# Nanobody variants against the HTH-type transcriptional regulator Xre

The target was the HTH-type transcriptional regulator Xre, from Pseudomonadota.

Target sequence: MPRKTDIQAIFQHRLKAARERKSLSQKQLGIQAGMDPFVASTRINRYELGVHQPDLATVQRLADVLEVPTAYLFAGDERLARVILAFDQLSATEKDLLLKKLEAR

Starting nanobody, numbered sequentially along the chain: EVQLVESGGGVVQPGGSLRLSCAASGFNFSSKSMSWVRQAPGKGPEWVSRITYRSYLTYYADSVKGRFTISRDNSKNTLYLQMNSLRPEDTALYYCARWRGGKPPSISSSQGTLVTVSS

A model of the two together, with the target as the first chain:
Amino acid sequence: MPRKTDIQAIFQHRLKAARERKSLSQKQLGIQAGMDPFVASTRINRYELGVHQPDLATVQRLADVLEVPTAYLFAGDERLARVILAFDQLSATEKDLLLKKLEAR
Amino acid sequence: EVQLVESGGGVVQPGGSLRLSCAASGFNFSSKSMSWVRQAPGKGPEWVSRITYRSYLTYYADSVKGRFTISRDNSKNTLYLQMNSLRPEDTALYYCARWRGGKPPSISSSQGTLVTVSS
Repeated sequence: MPRKTDIQAIFQHRLKAARERKSLSQKQLGIQAGMDPFVASTRINRYELGVHQPDLATVQRLADVLEVPTAYLFAGDERLARVILAFDQLSATEKDLLLKKLEAR
Repeated sequence: EVQLVESGGGVVQPGGSLRLSCAASGFNFSSKSMSWVRQAPGKGPEWVSRITYRSYLTYYADSVKGRFTISRDNSKNTLYLQMNSLRPEDTALYYCARWRGGKPPSISSSQGTLVTVSS
């Protein structure tokens, strides 16, 4: 029998949050991630409810459409999730400077 | 400040081609999904194409699929639209914009570049 895990619940939460942040409907997200328009809404809804699990390729396409790193979708720590999103928006130079500060601790 | 400067428009016969460019400054271009929007005379803005920043996935309005190709060069902070097999109905003022997700297209801070397709 399938069991839900913390990582499955994290994914459900983050997927829905990222979709809503982009003002995308479930149908819009599915279509943009390459799903058949006839089933797009149903598939996204099932992912958000935890009824079905996407494969890794599908997760990557969803993350790209949502403009989040794939790692964000699995970050259980809320501060880590926020760091992942903020880091992604930095320039290469800004990323390097931040890493120097963090790694020097 | 954010600046988007379009170029490459002109007058072309039906069946012709043009390549539009959009020079971006004042924001982190490489971390933003970008789109092309056009506005024909007397009409509201119409979304044309989009490219994502992470995997460079491309999307097109049905009216331009197979004829237009969007691309980007992050090293030059430049967005492109290759337009082939142009038709009179492609006549419009073309704008680049940062993608707004599920929100309607908006023409905000640019002059656009005029494309006229006529015999």

All structures and binding effects described here were predicted by computation, and none was measured.

## 1. Y53->S, R54->Q and Y59->S

The mutant carrying Y53->S, R54->Q and Y59->S ranked lower than the starting design, which remained the current lead. Binder Y53 had rested against target E67 and hydrogen-bonded to D88, while R54 had touched target P69 and formed a salt bridge with D88. Binder Y59 had bonded to the backbone of target Q32. With all three shortened, the binder could not be placed reliably, and no single change could be blamed.

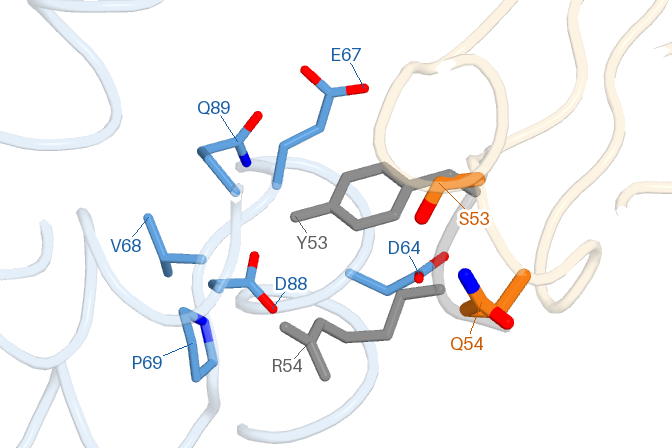
R54->Q and Y53->S overlaid on the earlier pose, with old side chains gray, new ones orange and target residues, including E67, P69 and D88, blue. Throughout, dashed lines are the polar contacts of just the one model drawn; the text follows the consensus of the predictions, so the two can differ.

## 2. S31->A

S31->A left the ranking about level and was not kept. The binder's serine had hydrogen-bonded to target Q89, whereas alanine only grazed D88 and Q89. That hydroxyl apparently contributed little.

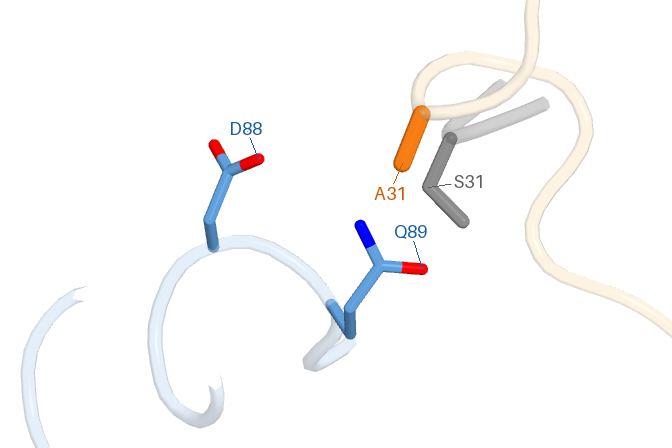
S31->A beside target D88 and Q89.

## 3. L57->Q and G102->Y

Together, L57->Q and G102->Y came out far behind in the prediction. Binder L57 had only brushed target R61 and D64, but G102 had made a backbone-to-backbone hydrogen bond with target K22. No dependable complex emerged. A bulky ring may have hindered that close approach of main chains, although the two changes were not separated.

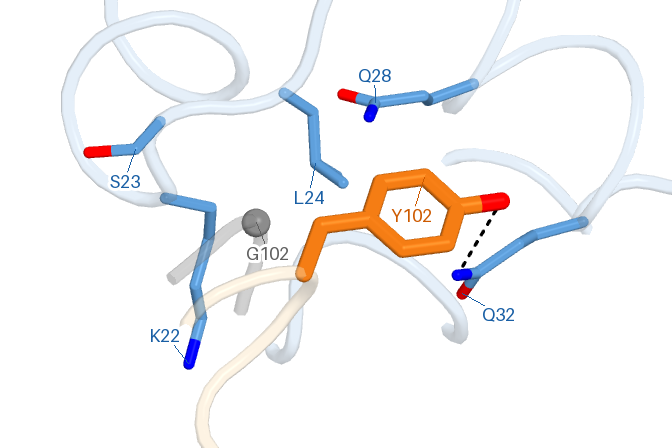
G102->Y near target K22, S23 and L24.

## 4. K32->N, R54->Y and G101->Y

Combining K32->N, R54->Y and G101->Y gave a much lower rank. Binder K32 had hydrogen-bonded to target Q89, R54 had paired with target D88, and G101 had lightly touched target K22 and L24. The mutant's placement was uncertain, perhaps from losing two positive charges, perhaps from crowding at the former glycine.

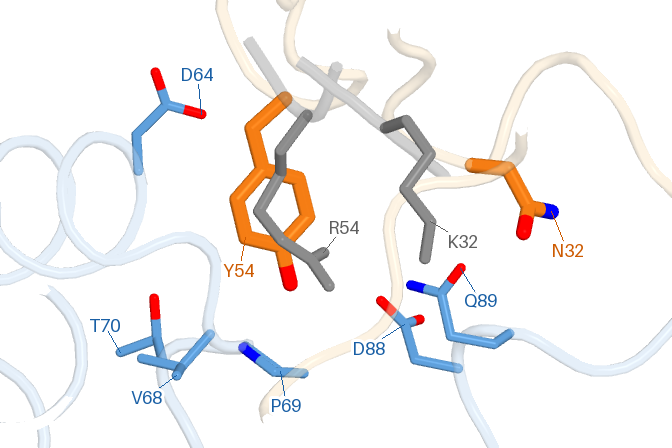
R54->Y and K32->N with target P69, D88 and Q89.

## 5. W99->H

On its own, W99->H ranked far lower than the current lead. The binder's tryptophan had lain against target L24 and E67, and with histidine no reliable binding arrangement was found. The smaller, more polar ring probably filled this space poorly.

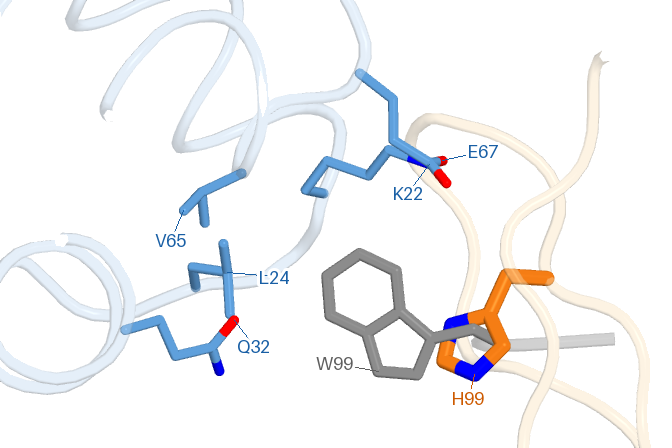
W99->H superimposed on the earlier pose, near target L24 and E67.

## 6. W99->Y

W99->Y came out ahead in the prediction and became the current lead. Where tryptophan had touched target L24 and E67, tyrosine nestled against Q32, V65 and E67, hydrogen-bonding to Q32 and the V65 backbone. An aromatic ring tipped with a hydroxyl seemed to suit this partly polar patch.

Elsewhere, binder S55 gained a bond to target Q60, and the binder's G101 backbone gained one to target Q32. Binder R50 switched from that glutamine's side chain to its backbone, where binder Y59 lost its bond.

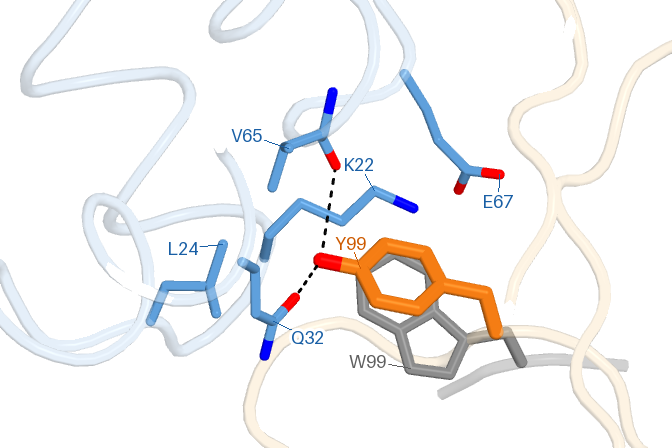
W99->Y among target L24, Q32, V65 and E67.

## 7. R54->S and Y99->W

Pairing R54->S with the reversal Y99->W put the mutant far behind the current lead, without a trustworthy pose. It removed both the tyrosine that bonded to target Q32 and V65 and the arginine that reached target P69 and D88. Tryptophan had already ranked below tyrosine, so the reversal probably explained some of the drop.

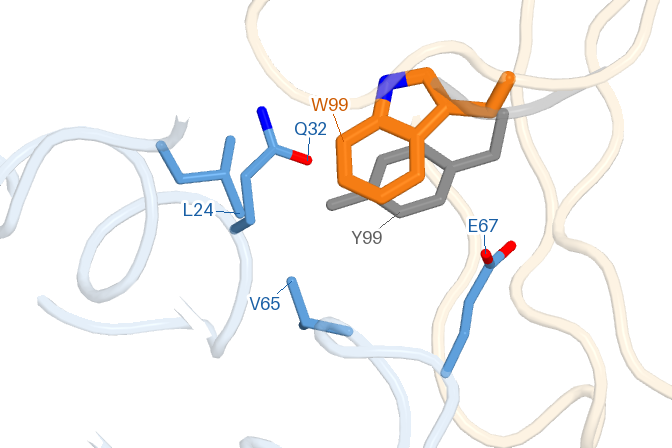
Y99->W with target L24, Q32, V65 and E67.

## 8. K32->Y and R50->Q

A far lower rank followed K32->Y and R50->Q. In the current lead, binder K32 sat near the similarly charged target K22, and R50 bonded to the backbone of target Q32. Removing a possible repulsion was not enough, as the mutant found no convincing position. Glutamine may have been too short or tyrosine too bulky, but the contacts did not settle this.

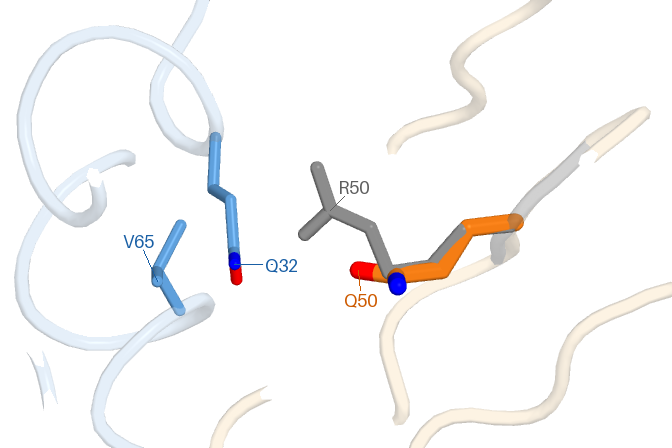
R50->Q laid over the earlier pose, beside target Q32 and V65.

## 9. K32->H, R50->L and Y99->T

The mutant with K32->H, R50->L and Y99->T fell far behind in the prediction and could not be positioned reliably. Leucine's side chain could not replace the bond from binder R50 to target Q32. Threonine retained a hydroxyl at binder position 99, but probably lacked the reach to span target Q32, V65 and E67. The histidine's effect was unresolved.

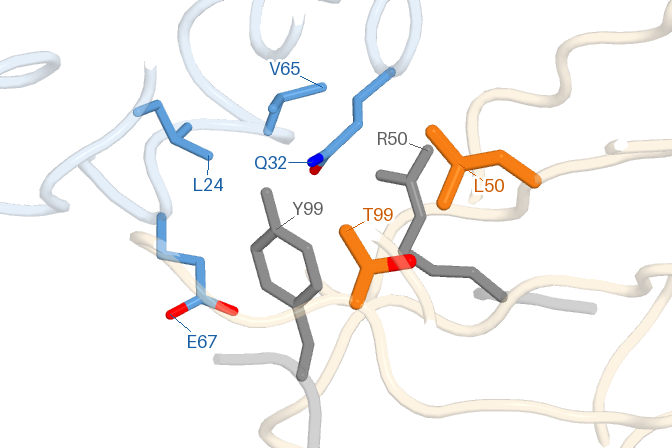
Y99->T and R50->L near target Q32, V65 and E67.

## 10. G102->D

The single change G102->D ranked far lower, and the modelled complex became uncertain. Binder G102 had bonded to target K22 through the two backbones. Aspartate might look like a partner for lysine, but the result suggested that this site needed glycine's small size or unusual backbone freedom.

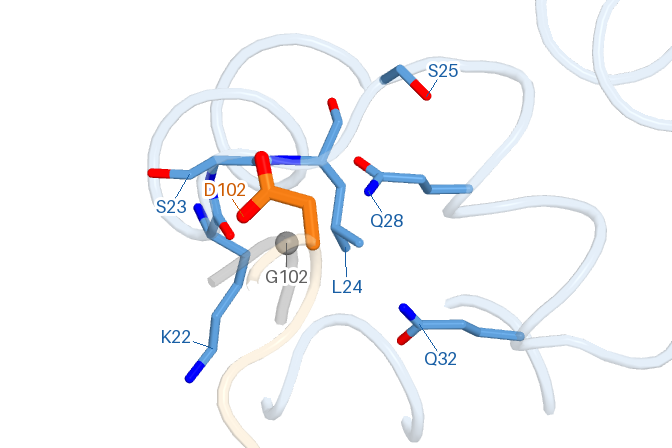
G102->D overlaid on the earlier pose, near target K22, S23 and L24.

## 11. S31->T and Y53->R

With S31->T and Y53->R, the design came out behind the current lead. Binder T31 made closer contact with target D88, and R53 stayed against target E67 while replacing tyrosine's hydrogen bond to D88 with a salt bridge. However, binder R54 lost its own bridge to D88 and its contact with target P69, bonding instead to D64 and T70. Binder R50 also lost its bond to target Q32. The adjacent arginines may have competed for one carboxylate.

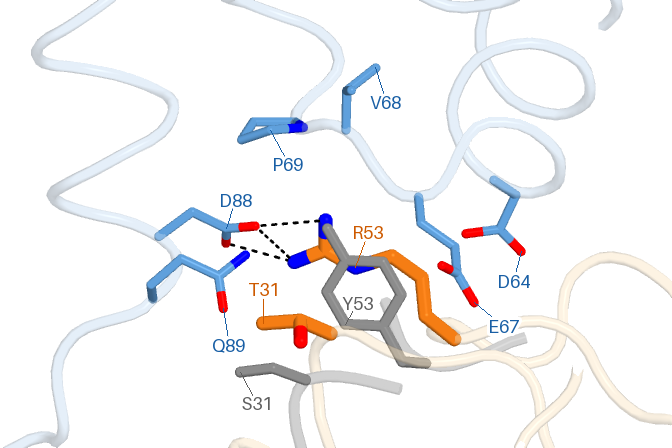
Y53->R and S31->T with target E67, D88 and Q89.

## 12. S55->G, L57->P and G102->I

S55->G, L57->P and G102->I together ranked much lower and yielded no credible pose. Binder S55 had hydrogen-bonded to target Q60 and D64, and L57 had leaned on target R61 and D64. Glycine and proline could have distorted that loop, while isoleucine could have disrupted the backbone bond to target K22.

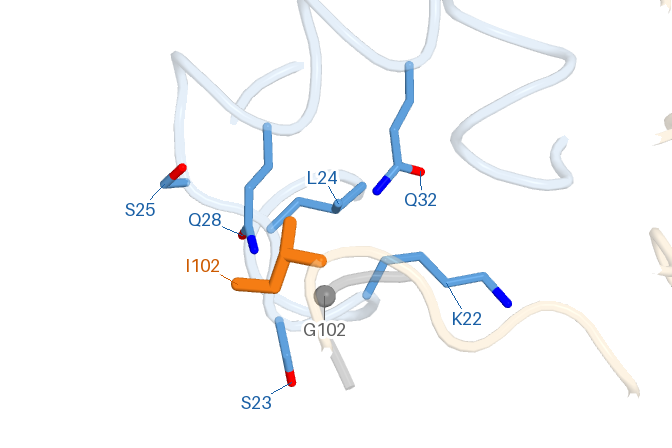
G102->I superimposed on the earlier pose, beside target K22, S23 and L24.

## 13. R54->S and G102->I

The prediction placed R54->S with G102->I far behind the current lead, and left its binding geometry unresolved. Serine could not reproduce the salt bridge to target D88, and isoleucine put a branched side chain where glycine had met target K22. Either could have been costly.

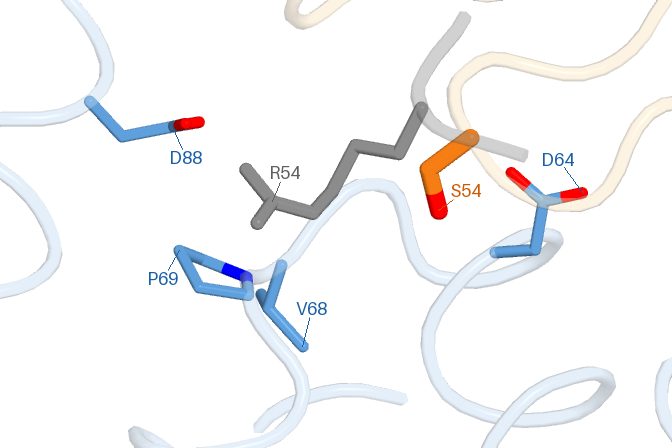
R54->S near target D64, P69 and D88.

## 14. S33->G, T52->S and L57->V

The mutant carrying S33->G, T52->S and L57->V ranked higher and became the current lead. Binder G33 gave up a side-chain bond to target E67 but kept the backbone one, and S52 preserved threonine's contacts with target D64. Binder V57 lay against target R61 and V65, where leucine had met R61 and D64.

Nearby, binder Y53 gained a bond to the target's V68 backbone, and the R54 backbone gained one to target D64. Losses included R54's contact with target P69 and R50's bond to target Q32. Smaller side chains may have let the loop settle around D64, but the credit belonged to the set.

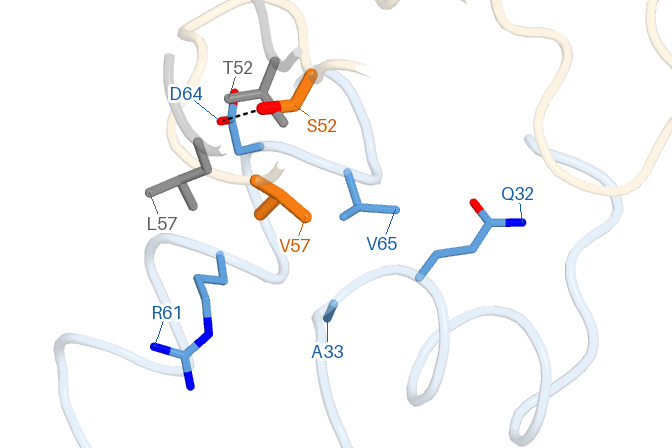
L57->V and T52->S with target R61, D64 and V65.

## 15. Y56->L

Y56->L came out roughly even with the current lead and was not carried forward. Leucine kept the packing against target Q60 and D64 and the backbone bond to D64, while binder V57 added contact with target A33. The aromatic ring appeared dispensable here.

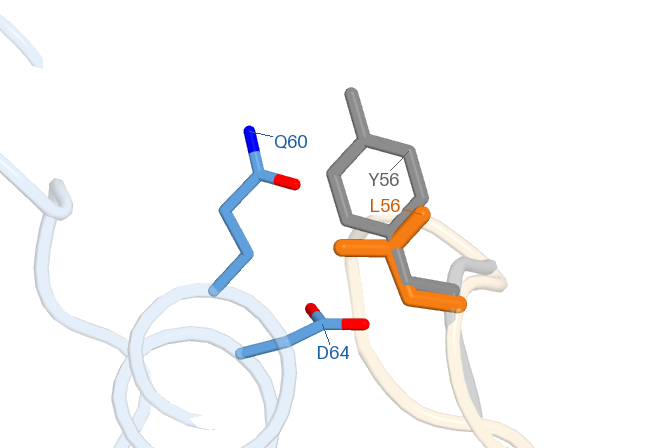
Y56->L beside target Q60 and D64.

## 16. N28->D and S55->H

Introducing N28->D and S55->H lowered the rank sharply. Binder N28 had bonded to both the backbone and side chain of target Q89, whereas D28 held no lasting contact. Binder S31 also lost its bond to Q89, and K32 lost a salt bridge with target E67. Binder H55 gained bonds to target Q60 and D64, and R54 bridged to target D88, but these gains apparently failed to offset the losses.

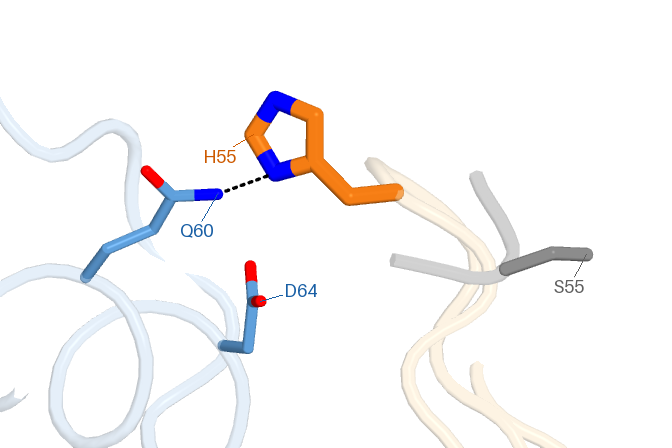
S55->H near target Q60 and D64, with the old binder laid onto the new pose.

## 17. R54->V and G102->I

R54->V combined with G102->I ranked far lower, with no reliable placement. In the current lead, binder R54 formed a salt bridge with target D64 and bonded to the V68 backbone, neither of which valine's side chain could do. The simultaneous loss of the glycine facing target K22 obscured valine's own cost.

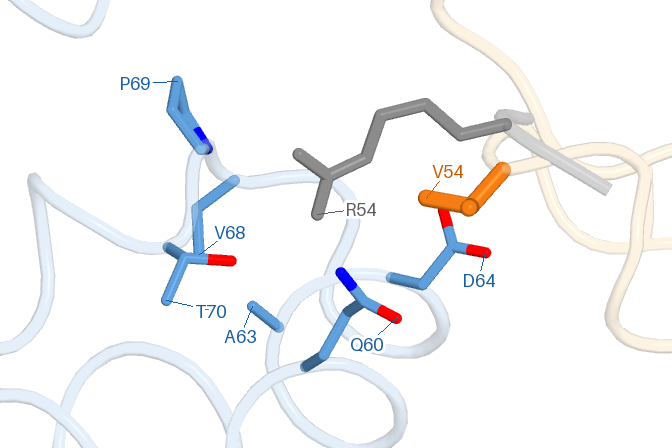
R54->V overlaid on the earlier pose, near target D64, V68 and P69.

## 18. G33->D, S55->T and Y99->A

The combination of G33->D, S55->T and Y99->A came out far behind and gave no well-defined complex. Binder G33 had bonded to target E67, so aspartate there risked charge repulsion. Alanine removed the ring that covered target Q32, V65 and E67. Binder S55 had only skimmed target D64, leaving less contact to lose.

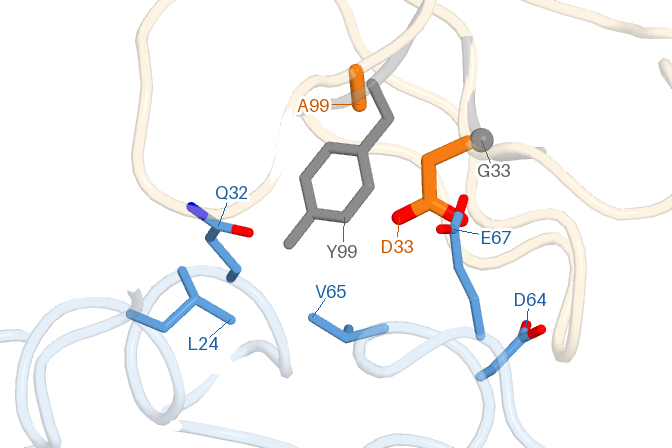
Y99->A and G33->D laid over the earlier pose, with target Q32, V65 and E67.

## 19. Y53->V and Y59->S

Y53->V with Y59->S ranked higher than the current lead, and both were kept. Binder V53 lost tyrosine's bonds to target V68 and D88, but stayed against E67 and bonded through its backbone to D64. Binder Y59 had touched target I31, whereas S59 had no persistent partner. The binder's S55 backbone also gained a bond to D64 and V57 reached target A33, while binder K103 left target S23. A closer fit around D64 plausibly explained the gain, though neither change was tested alone.

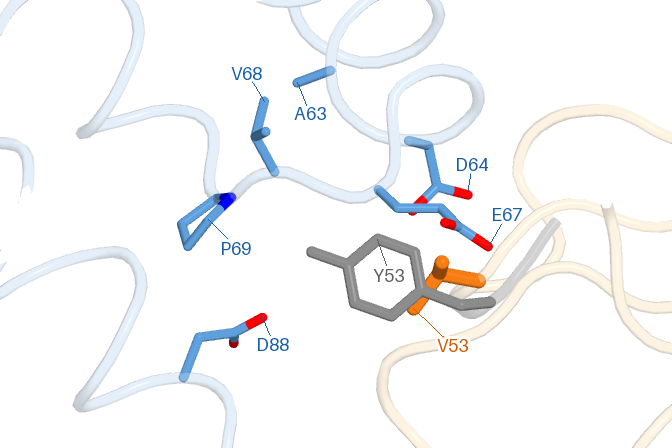
Y53->V among target D64, E67, V68 and D88.

## The best design and what the predictions favored

Mutant 19 was the best design, ranking far higher than the start with a confidently predicted interface. It carried S33->G, T52->S, Y53->V, L57->V, Y59->S and W99->Y.

Final sequence: EVQLVESGGGVVQPGGSLRLSCAASGFNFSSKGMSWVRQAPGKGPEWVSRISVRSYVTSYADSVKGRFTISRDNSKNTLYLQMNSLRPEDTALYYCARYRGGKPPSISSSQGTLVTVSS

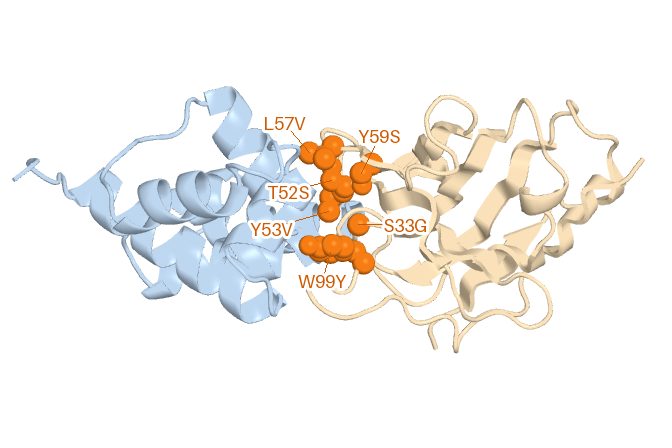
The final complex, with the target pale blue, the binder pale orange and side chains that differ from the start as orange spheres.

The predictions favored a binder loop at positions 52 to 57 fitted around target D64, with a small hydroxyl side chain at 52 and backbone hydrogen bonds from 53 to 56. Compact valines at 53 and 57 and glycine at 33 belonged to favorable combinations. Arginine at 54 paired with target D64 and D88, and every mutant replacing it ranked lower, though always alongside other changes.

The clearest preferences were tyrosine at binder position 99, combining packing and hydrogen bonding around target Q32, V65 and E67, and glycine at 102, meeting the backbone of target K22. Binder N28, K32 and R50 also seemed worth keeping, on evidence from combined changes only. Position 31 tolerated alanine, and 56 tolerated leucine.

The predictions disfavored histidine at 99 and aspartate at 102. They also disfavored combinations that put a small residue at 99, bulk at 102, an acid at 28 or 33, or a second arginine at 53.